# Mutating a minibinder against an Acetobacter N-acetyltransferase

The target is an N-acetyltransferase from Acetobacter, possibly one domain of it. The binding site spans a helical region near its N-terminus and neighboring loops.

Target sequence: MSEIPSLETERLLLHAPCRKDFEEFTVMRADPIVARYTSRQPEDGNATWRRLLHYRGLWGIMGFGFWMVREKQTGQFAGTIGFNEAHRGVTPSMDGISEAGWVLASWCHGKGFATEGVKAACVWLDSETPYRRSVCIIAPQNKASVRVAEKNGFTLFTKTTFMKEEVLMFARQAAEP

Starting binder, 63 residues: MYRELTEEEIAEARRIYARIAAAYARIRRNPSGREERRLRREIRRLLAELARVTGYEPYDPYR

Every structure and outcome here is a computed prediction, untested by experiment. Each variant is made from, and compared with, the best design so far, called the working design.

## R28G

Binder Arg28 forms salt bridges with target Asp21 and Glu24, close to target Arg70. What happens without its side chain? Predicted binding is essentially unchanged, and Arg28 stays. Gly28 makes no lasting contact, so relief from Arg70's repulsion may offset the lost bridges.

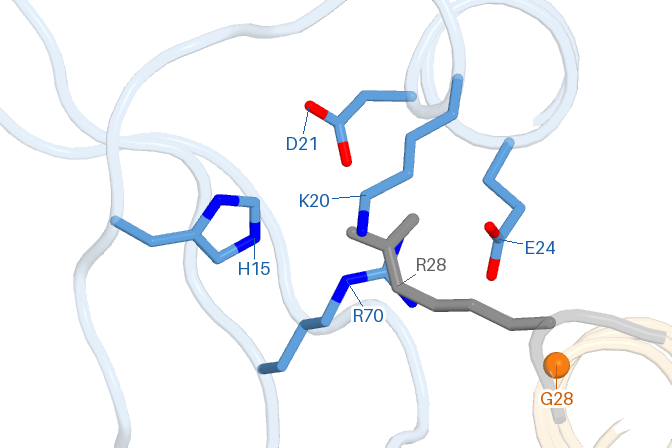
R28G, old side chain gray and new residue orange, with target Asp21, Glu24 and Arg70 in blue. Here and below, any dashes link polar atoms that lie close in one sampled model; the discussion ignores those that don't recur across predictions.

## Y62R

Tyr62, in the binder's tail, rests against target Glu23. How does arginine compare? It scores above tyrosine and joins the working design. Arg62 keeps the packing and adds a salt bridge to Glu23, the likely source of the gain.

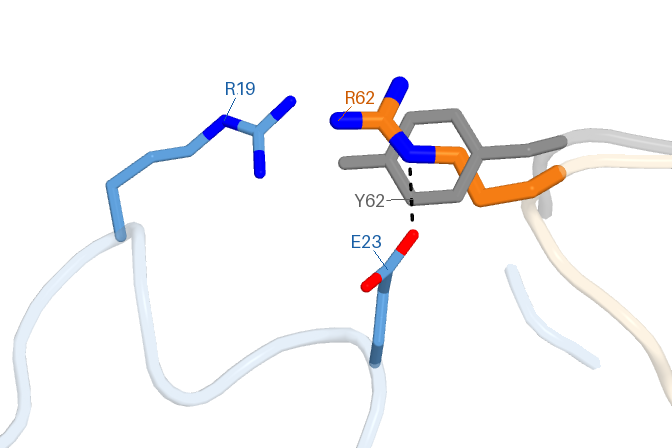
Y62R beside target Arg19 and Glu23.

## I10W/A21V/A25L/R40Y

Binder Ile10 touches target Ile33, both alanines meet target Gln76, and Arg40 pairs with target Glu23. Is there room for more bulk? Predicted binding is sharply reduced. No reliable pose emerges, perhaps because larger side chains crowd the first helix's contact face.

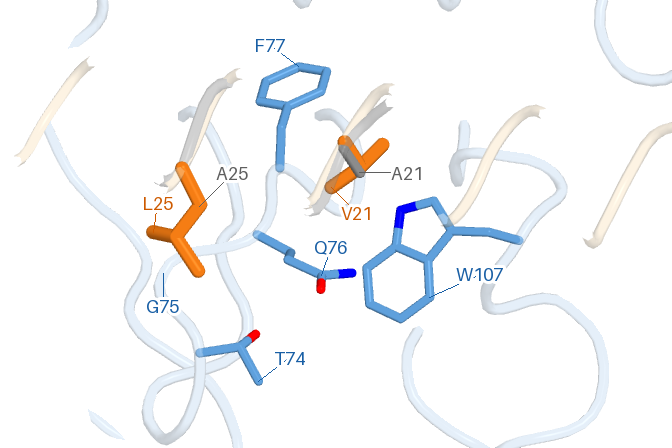
A25L and A21V laid onto the earlier pose, near target Gln76 and Trp107.

## A23L/L50Y/Y56R/R62F

Of these binder residues, only Tyr56 and Arg62 reach the target, at Pro32 and Glu23 respectively. What does replacing all four do? The variant scores far below the working design. Tyr50 gains a hydrogen bond to target Asp31 and Phe62 packs more widely, but losing the Tyr56 ring or the Arg62 salt bridge may outweigh that.

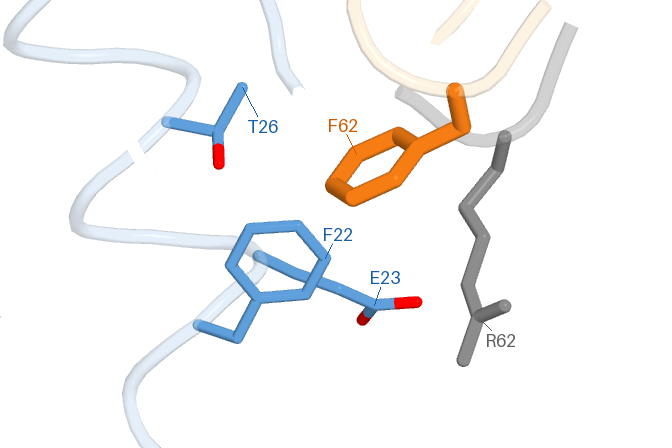
R62F near target Phe22, Glu23 and Thr26, with the old binder laid onto the new pose.

## R28Y/R40H/Y59N/R62K

These three binder arginines pair with target Asp21, Glu23 and Glu24, while Tyr59 touches target Thr26 and Gly45. Can they be exchanged together? The set is computed to be strongly unfavorable. The binder's placement becomes uncertain, plausibly because its attraction to the acidic patch weakens.

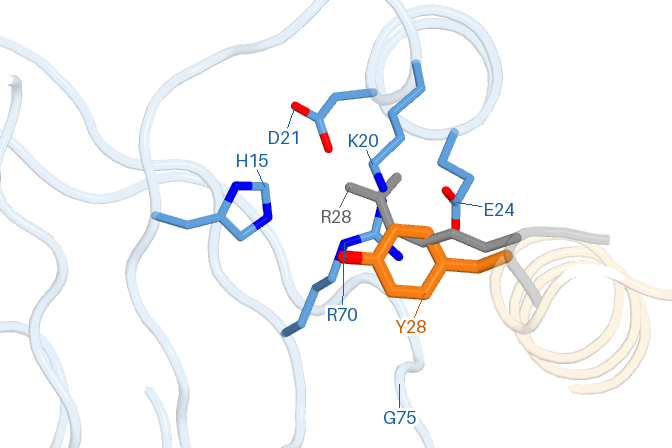
R28Y among target Asp21, Glu24 and Arg70.

## A23L/E36R/E57K/R62Y

Here only binder Arg62 has a steady partner, target Glu23. How does this combination fare? Predicted binding is greatly reduced. Tyr62 only grazes Glu23, and binder Arg40 also loses its bridge there, so leaving that acid unpaired may contribute.

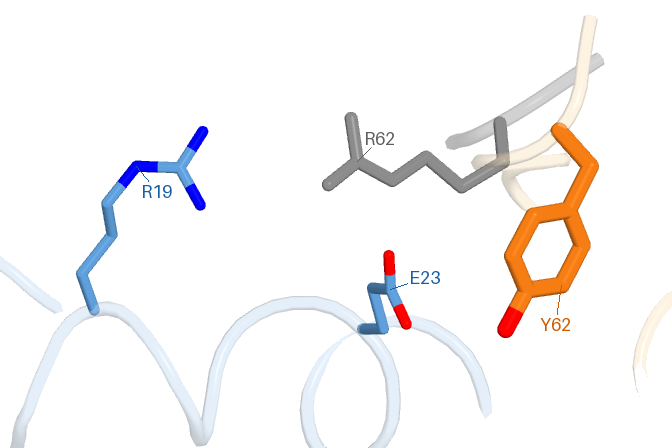
R62Y beside target Arg19 and Glu23.

## L5F/R14E/Y17N/Y24N

Binder Leu5 brushes target Ile33, Arg14 hydrogen-bonds to target Ser106 and His109, and the tyrosines cover target Glu23, Glu24, Val27 and Asp31. What follows from remodeling this face? The variant scores far below the working design, with no dependable pose. Reversing a charge and removing two rings probably dismantles much of the interface.

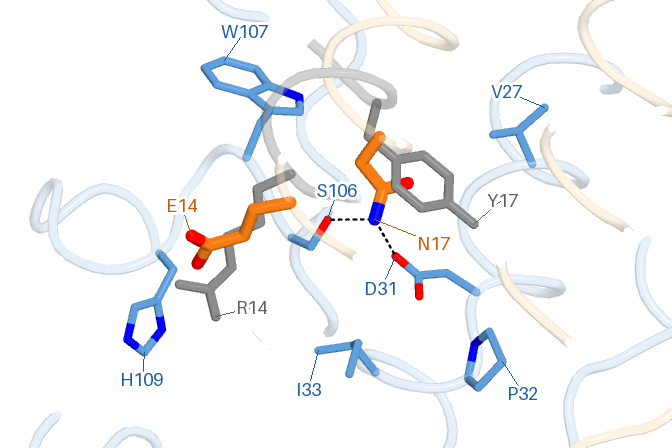
Y17N and R14E with target Val27, Asp31, Ser106 and His109.

## Y2I

Binder Tyr2 has no stable target contact. Does isoleucine make a difference? The mutation is expected to enhance affinity and is carried forward. Ile2 nestles among target Pro32, Ala35, Arg36, Arg40, Gln41 and Pro42, whose nonpolar portions likely suit a compact, branched side chain.

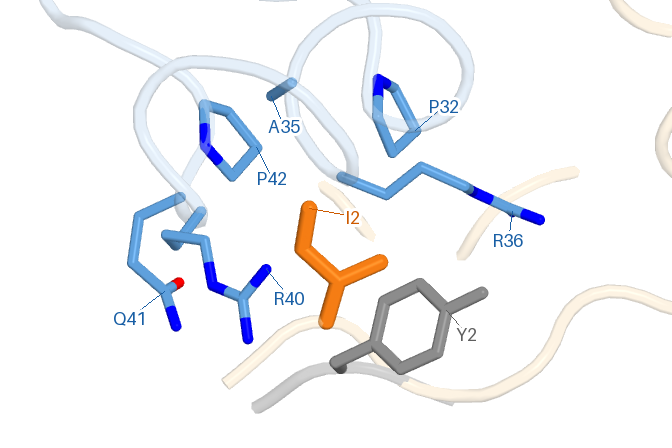
Y2I with target Pro32, Ala35, Arg36 and Pro42.

## I2R/L5Q/R28K/P61H

Binder Ile2 occupies that patch, Leu5 skims its edge, Arg28 bridges target Asp21 and Glu24, and Pro61 is now free. What if all four change? Predicted binding is heavily reduced. Gln5 hydrogen-bonds to target Arg36, but Lys28 retains only the Glu24 bridge and Arg2 leaves the patch, a plausible major cost.

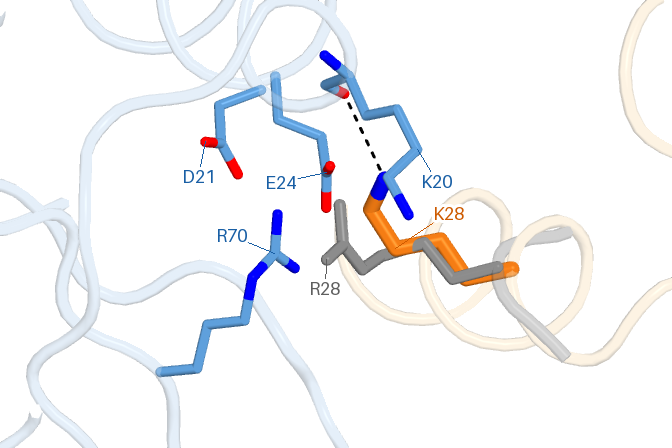
R28K with target Lys20, Asp21, Glu24 and Arg70.

## Y56M

Binder Tyr56 lies against target Pro32 and Pro42. Can methionine do the same job? This single mutation is computed to be highly unfavorable. Met56 touches both prolines too, so its contacts alone do not explain the drop. A flat aromatic ring may fit prolines better than a flexible chain.

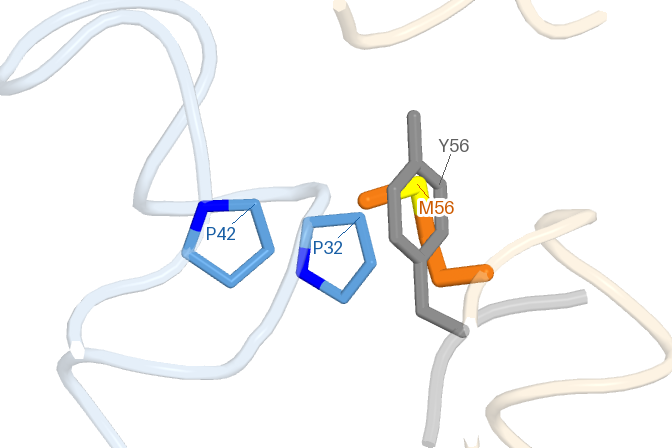
Y56M against target Pro32 and Pro42.

## I2Q/R3P/I16L/Y24L

Binder Ile2 fills the target's Pro32 patch and Tyr24 meets target Glu23 and Glu24, while Arg3 and Ile16 lack partners. Where does this variant land? It scores below the working design. Leu24 keeps its neighbors and adds target Val27, but Gln2 merely brushes target Arg36, suggesting that the vacated patch is responsible.

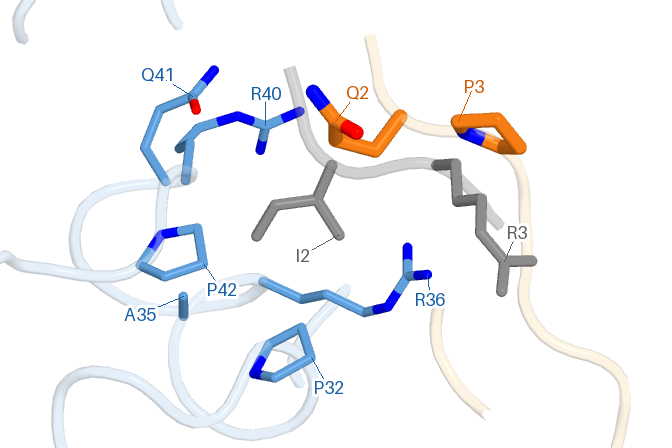
I2Q and R3P near target Pro32, Arg36 and Pro42.

## I10M/Y24N/A25E/Y56K

These binder positions touch, in order, target Ile33, Glu23/Glu24, Gly75/Gln76 and Pro32/Pro42. How does a more polar set perform? It is expected to reduce affinity substantially. The binder shifts pose, with Lys56 against target Asp44 and the other three largely disengaged, possibly because several packing surfaces change at once.

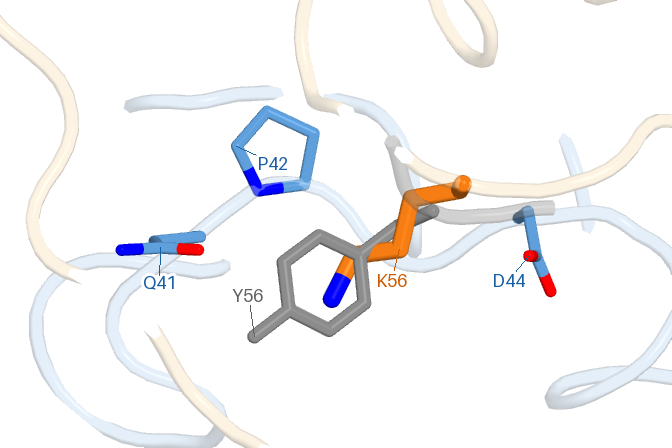
Y56K near target Pro42 and Asp44, with the old binder laid onto the new pose.

## A18E/A21V/Y56R/R62F

Both binder alanines touch target Trp107, Tyr56 covers the target prolines, and Arg62 now has no steady partner. What do these replacements bring? The variant scores far below the working design and cannot be placed reliably. Crowding near Trp107 and loss of the Tyr56 ring are both plausible causes.

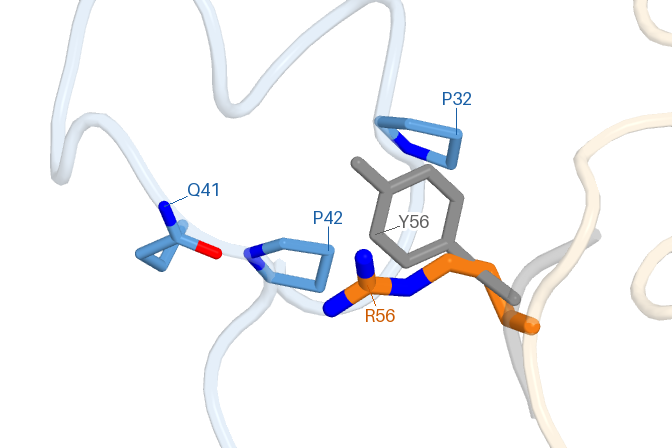
Y56R laid onto the earlier pose, beside target Pro32, Gln41 and Pro42.

## A48D

Ala48, on the binder's second helix, makes no target contact. Does a negative charge matter here? Predicted binding is about the same, and Ala48 stays. Asp48 also lies clear of the target, which probably explains the indifference.

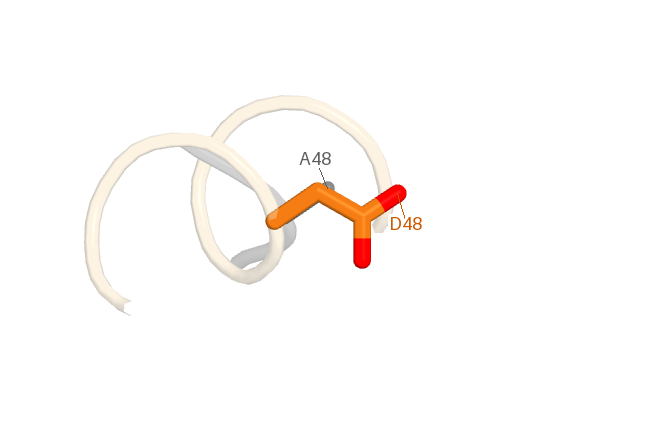
A48D, with no target residue near enough to draw.

## I2Y/A23L/E57K/R62Y

Among these binder residues, only Ile2 engages the target, around Pro32. What happens when both original tyrosines return alongside two other mutations? Predicted binding is reduced. Tyr2 hydrogen-bonds to the target backbone and Tyr62 to target Glu23, but Tyr2 misses both prolines, hinting that nonpolar fit matters more here.

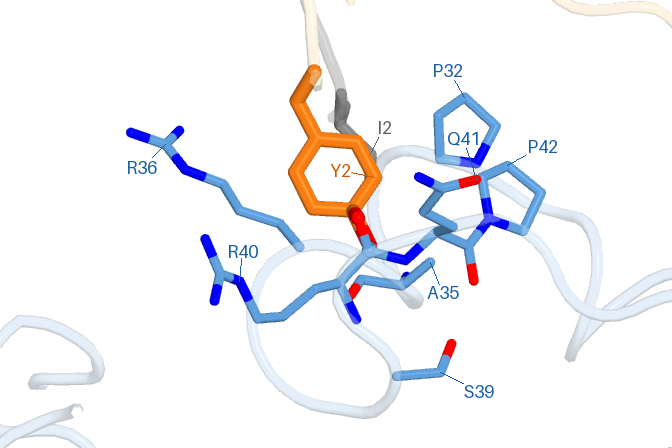
I2Y among target Pro32, Ala35, Arg40, Gln41 and Pro42.

## I16L/A18G/Y24L/R62F

Binder Ala18 touches target Trp107 and Tyr24 touches target Glu23 and Glu24, while Ile16 and Arg62 are unengaged. How does this set compare? It is computed to be favorable, and all four mutations enter the working design.

Gly18 only skims the target, Leu24 keeps target Glu24, and Phe62 finds no partner. Binder Arg14, Ala22 and Tyr59 gain packing with target His109, Gln76 and Val27 respectively, although binder Arg40 loses its salt bridge. Smaller side chains may let the first helix settle better, but no single mutation can be credited.

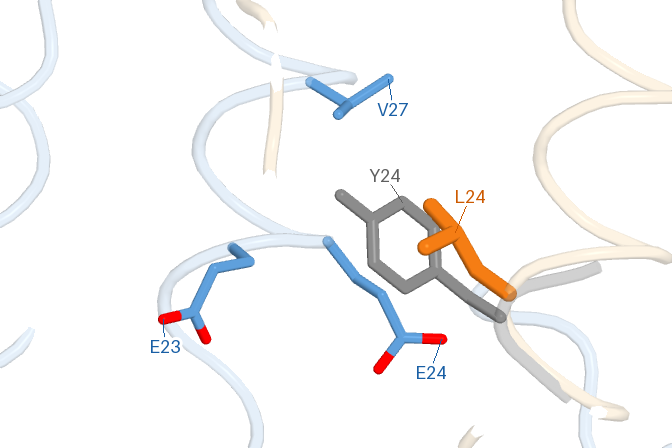
Y24L beside target Glu23, Glu24 and Val27.

## A22Q

Binder Ala22 now touches target Gln76. What does a longer, polar side chain do? The variant scores about level, so Ala22 stays. Gln22 meets the same neighbor without a new hydrogen bond, suggesting a tolerant edge position.

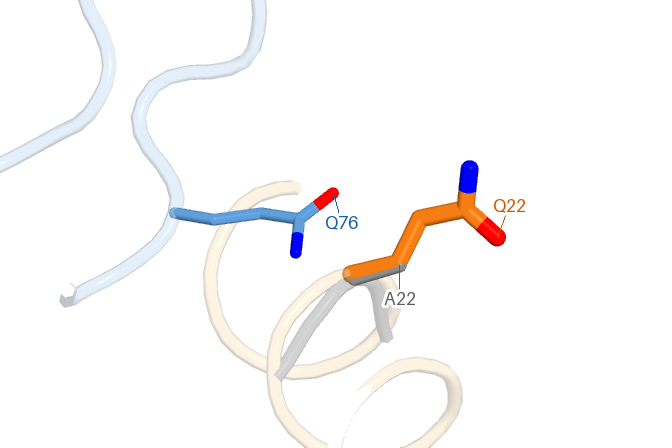
A22Q next to target Gln76.

## Y59K

Binder Tyr59 rests on target Thr26 and Val27. Can lysine stand in? Predicted binding is effectively unchanged, and Tyr59 is retained. Lys59 disengages, but binder Ile20 and Leu24 pick up target Val27, which may compensate.

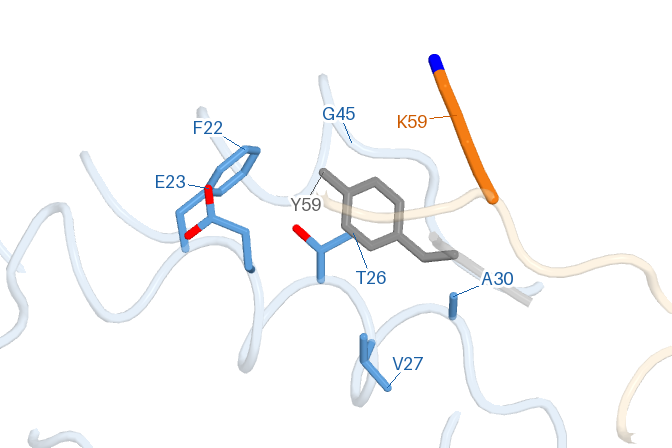
Y59K near target Thr26 and Val27.

## R14E/Y17R/L24P/Y56I

These binder residues contact, in order, target Ser106/His109, Val27/Asp31, Glu24 and Pro32/Pro42. What is the effect of changing them together? The mutations are expected to reduce affinity severely. No trustworthy pose remains; the charge reversal, the lost rings and a helix-breaking proline could each contribute.

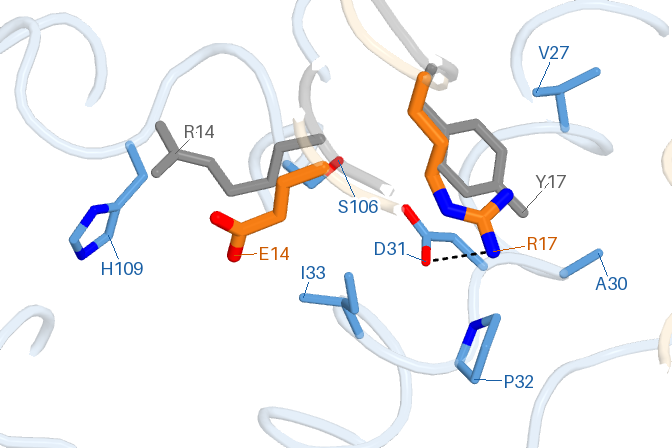
Y17R and R14E with target Val27, Asp31, Ser106 and His109.

## Y2I/I16L/A18G/Y24L/Y62F

The best design overall carries these five mutations and scores far above the starting binder.

Final sequence: MIRELTEEEIAEARRLYGRIAAALARIRRNPSGREERRLRREIRRLLAELARVTGYEPYDPFR

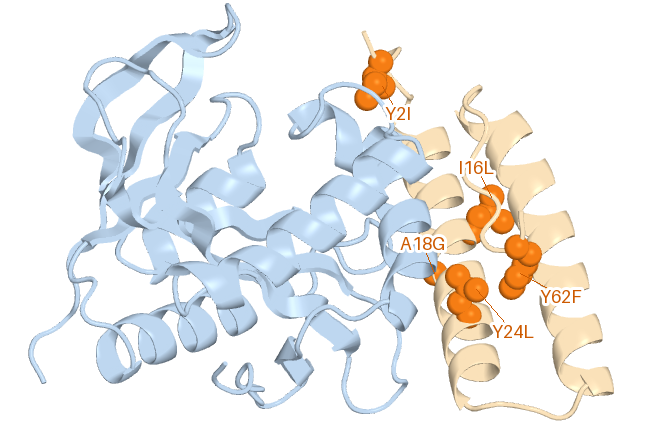
The final complex, target pale blue and binder pale orange, with side chains that differ from the start as orange spheres.

## What this target wants from a binder

The clearest evidence, from single mutations, concerns target Pro32 and Pro42. There the predictions favor a branched, nonpolar isoleucine at binder position 2 and an aromatic tyrosine at 56.

Along the binder's first helix, they favor Ile10 on target Ile33, Arg14 hydrogen-bonding to the backbone of target Ser106 and His109, and Tyr17 over target Val27 and Asp31. Small residues at 18, 21 and 25 face the target's Gln76 and Trp107 surface, and leucine or tyrosine at 24 packs against target Glu24. These preferences come from combined mutations and are less certain.

Binder positions 22, 28, 48 and 59 each tolerate the single mutation tried. Arginine at 62 helps initially, but its salt bridge does not persist in later working designs. The predictions argue against polar residues at 2, losing the ring at 56, crowding or breaking the first helix, and removing several salt bridges to the target's acidic patch at once.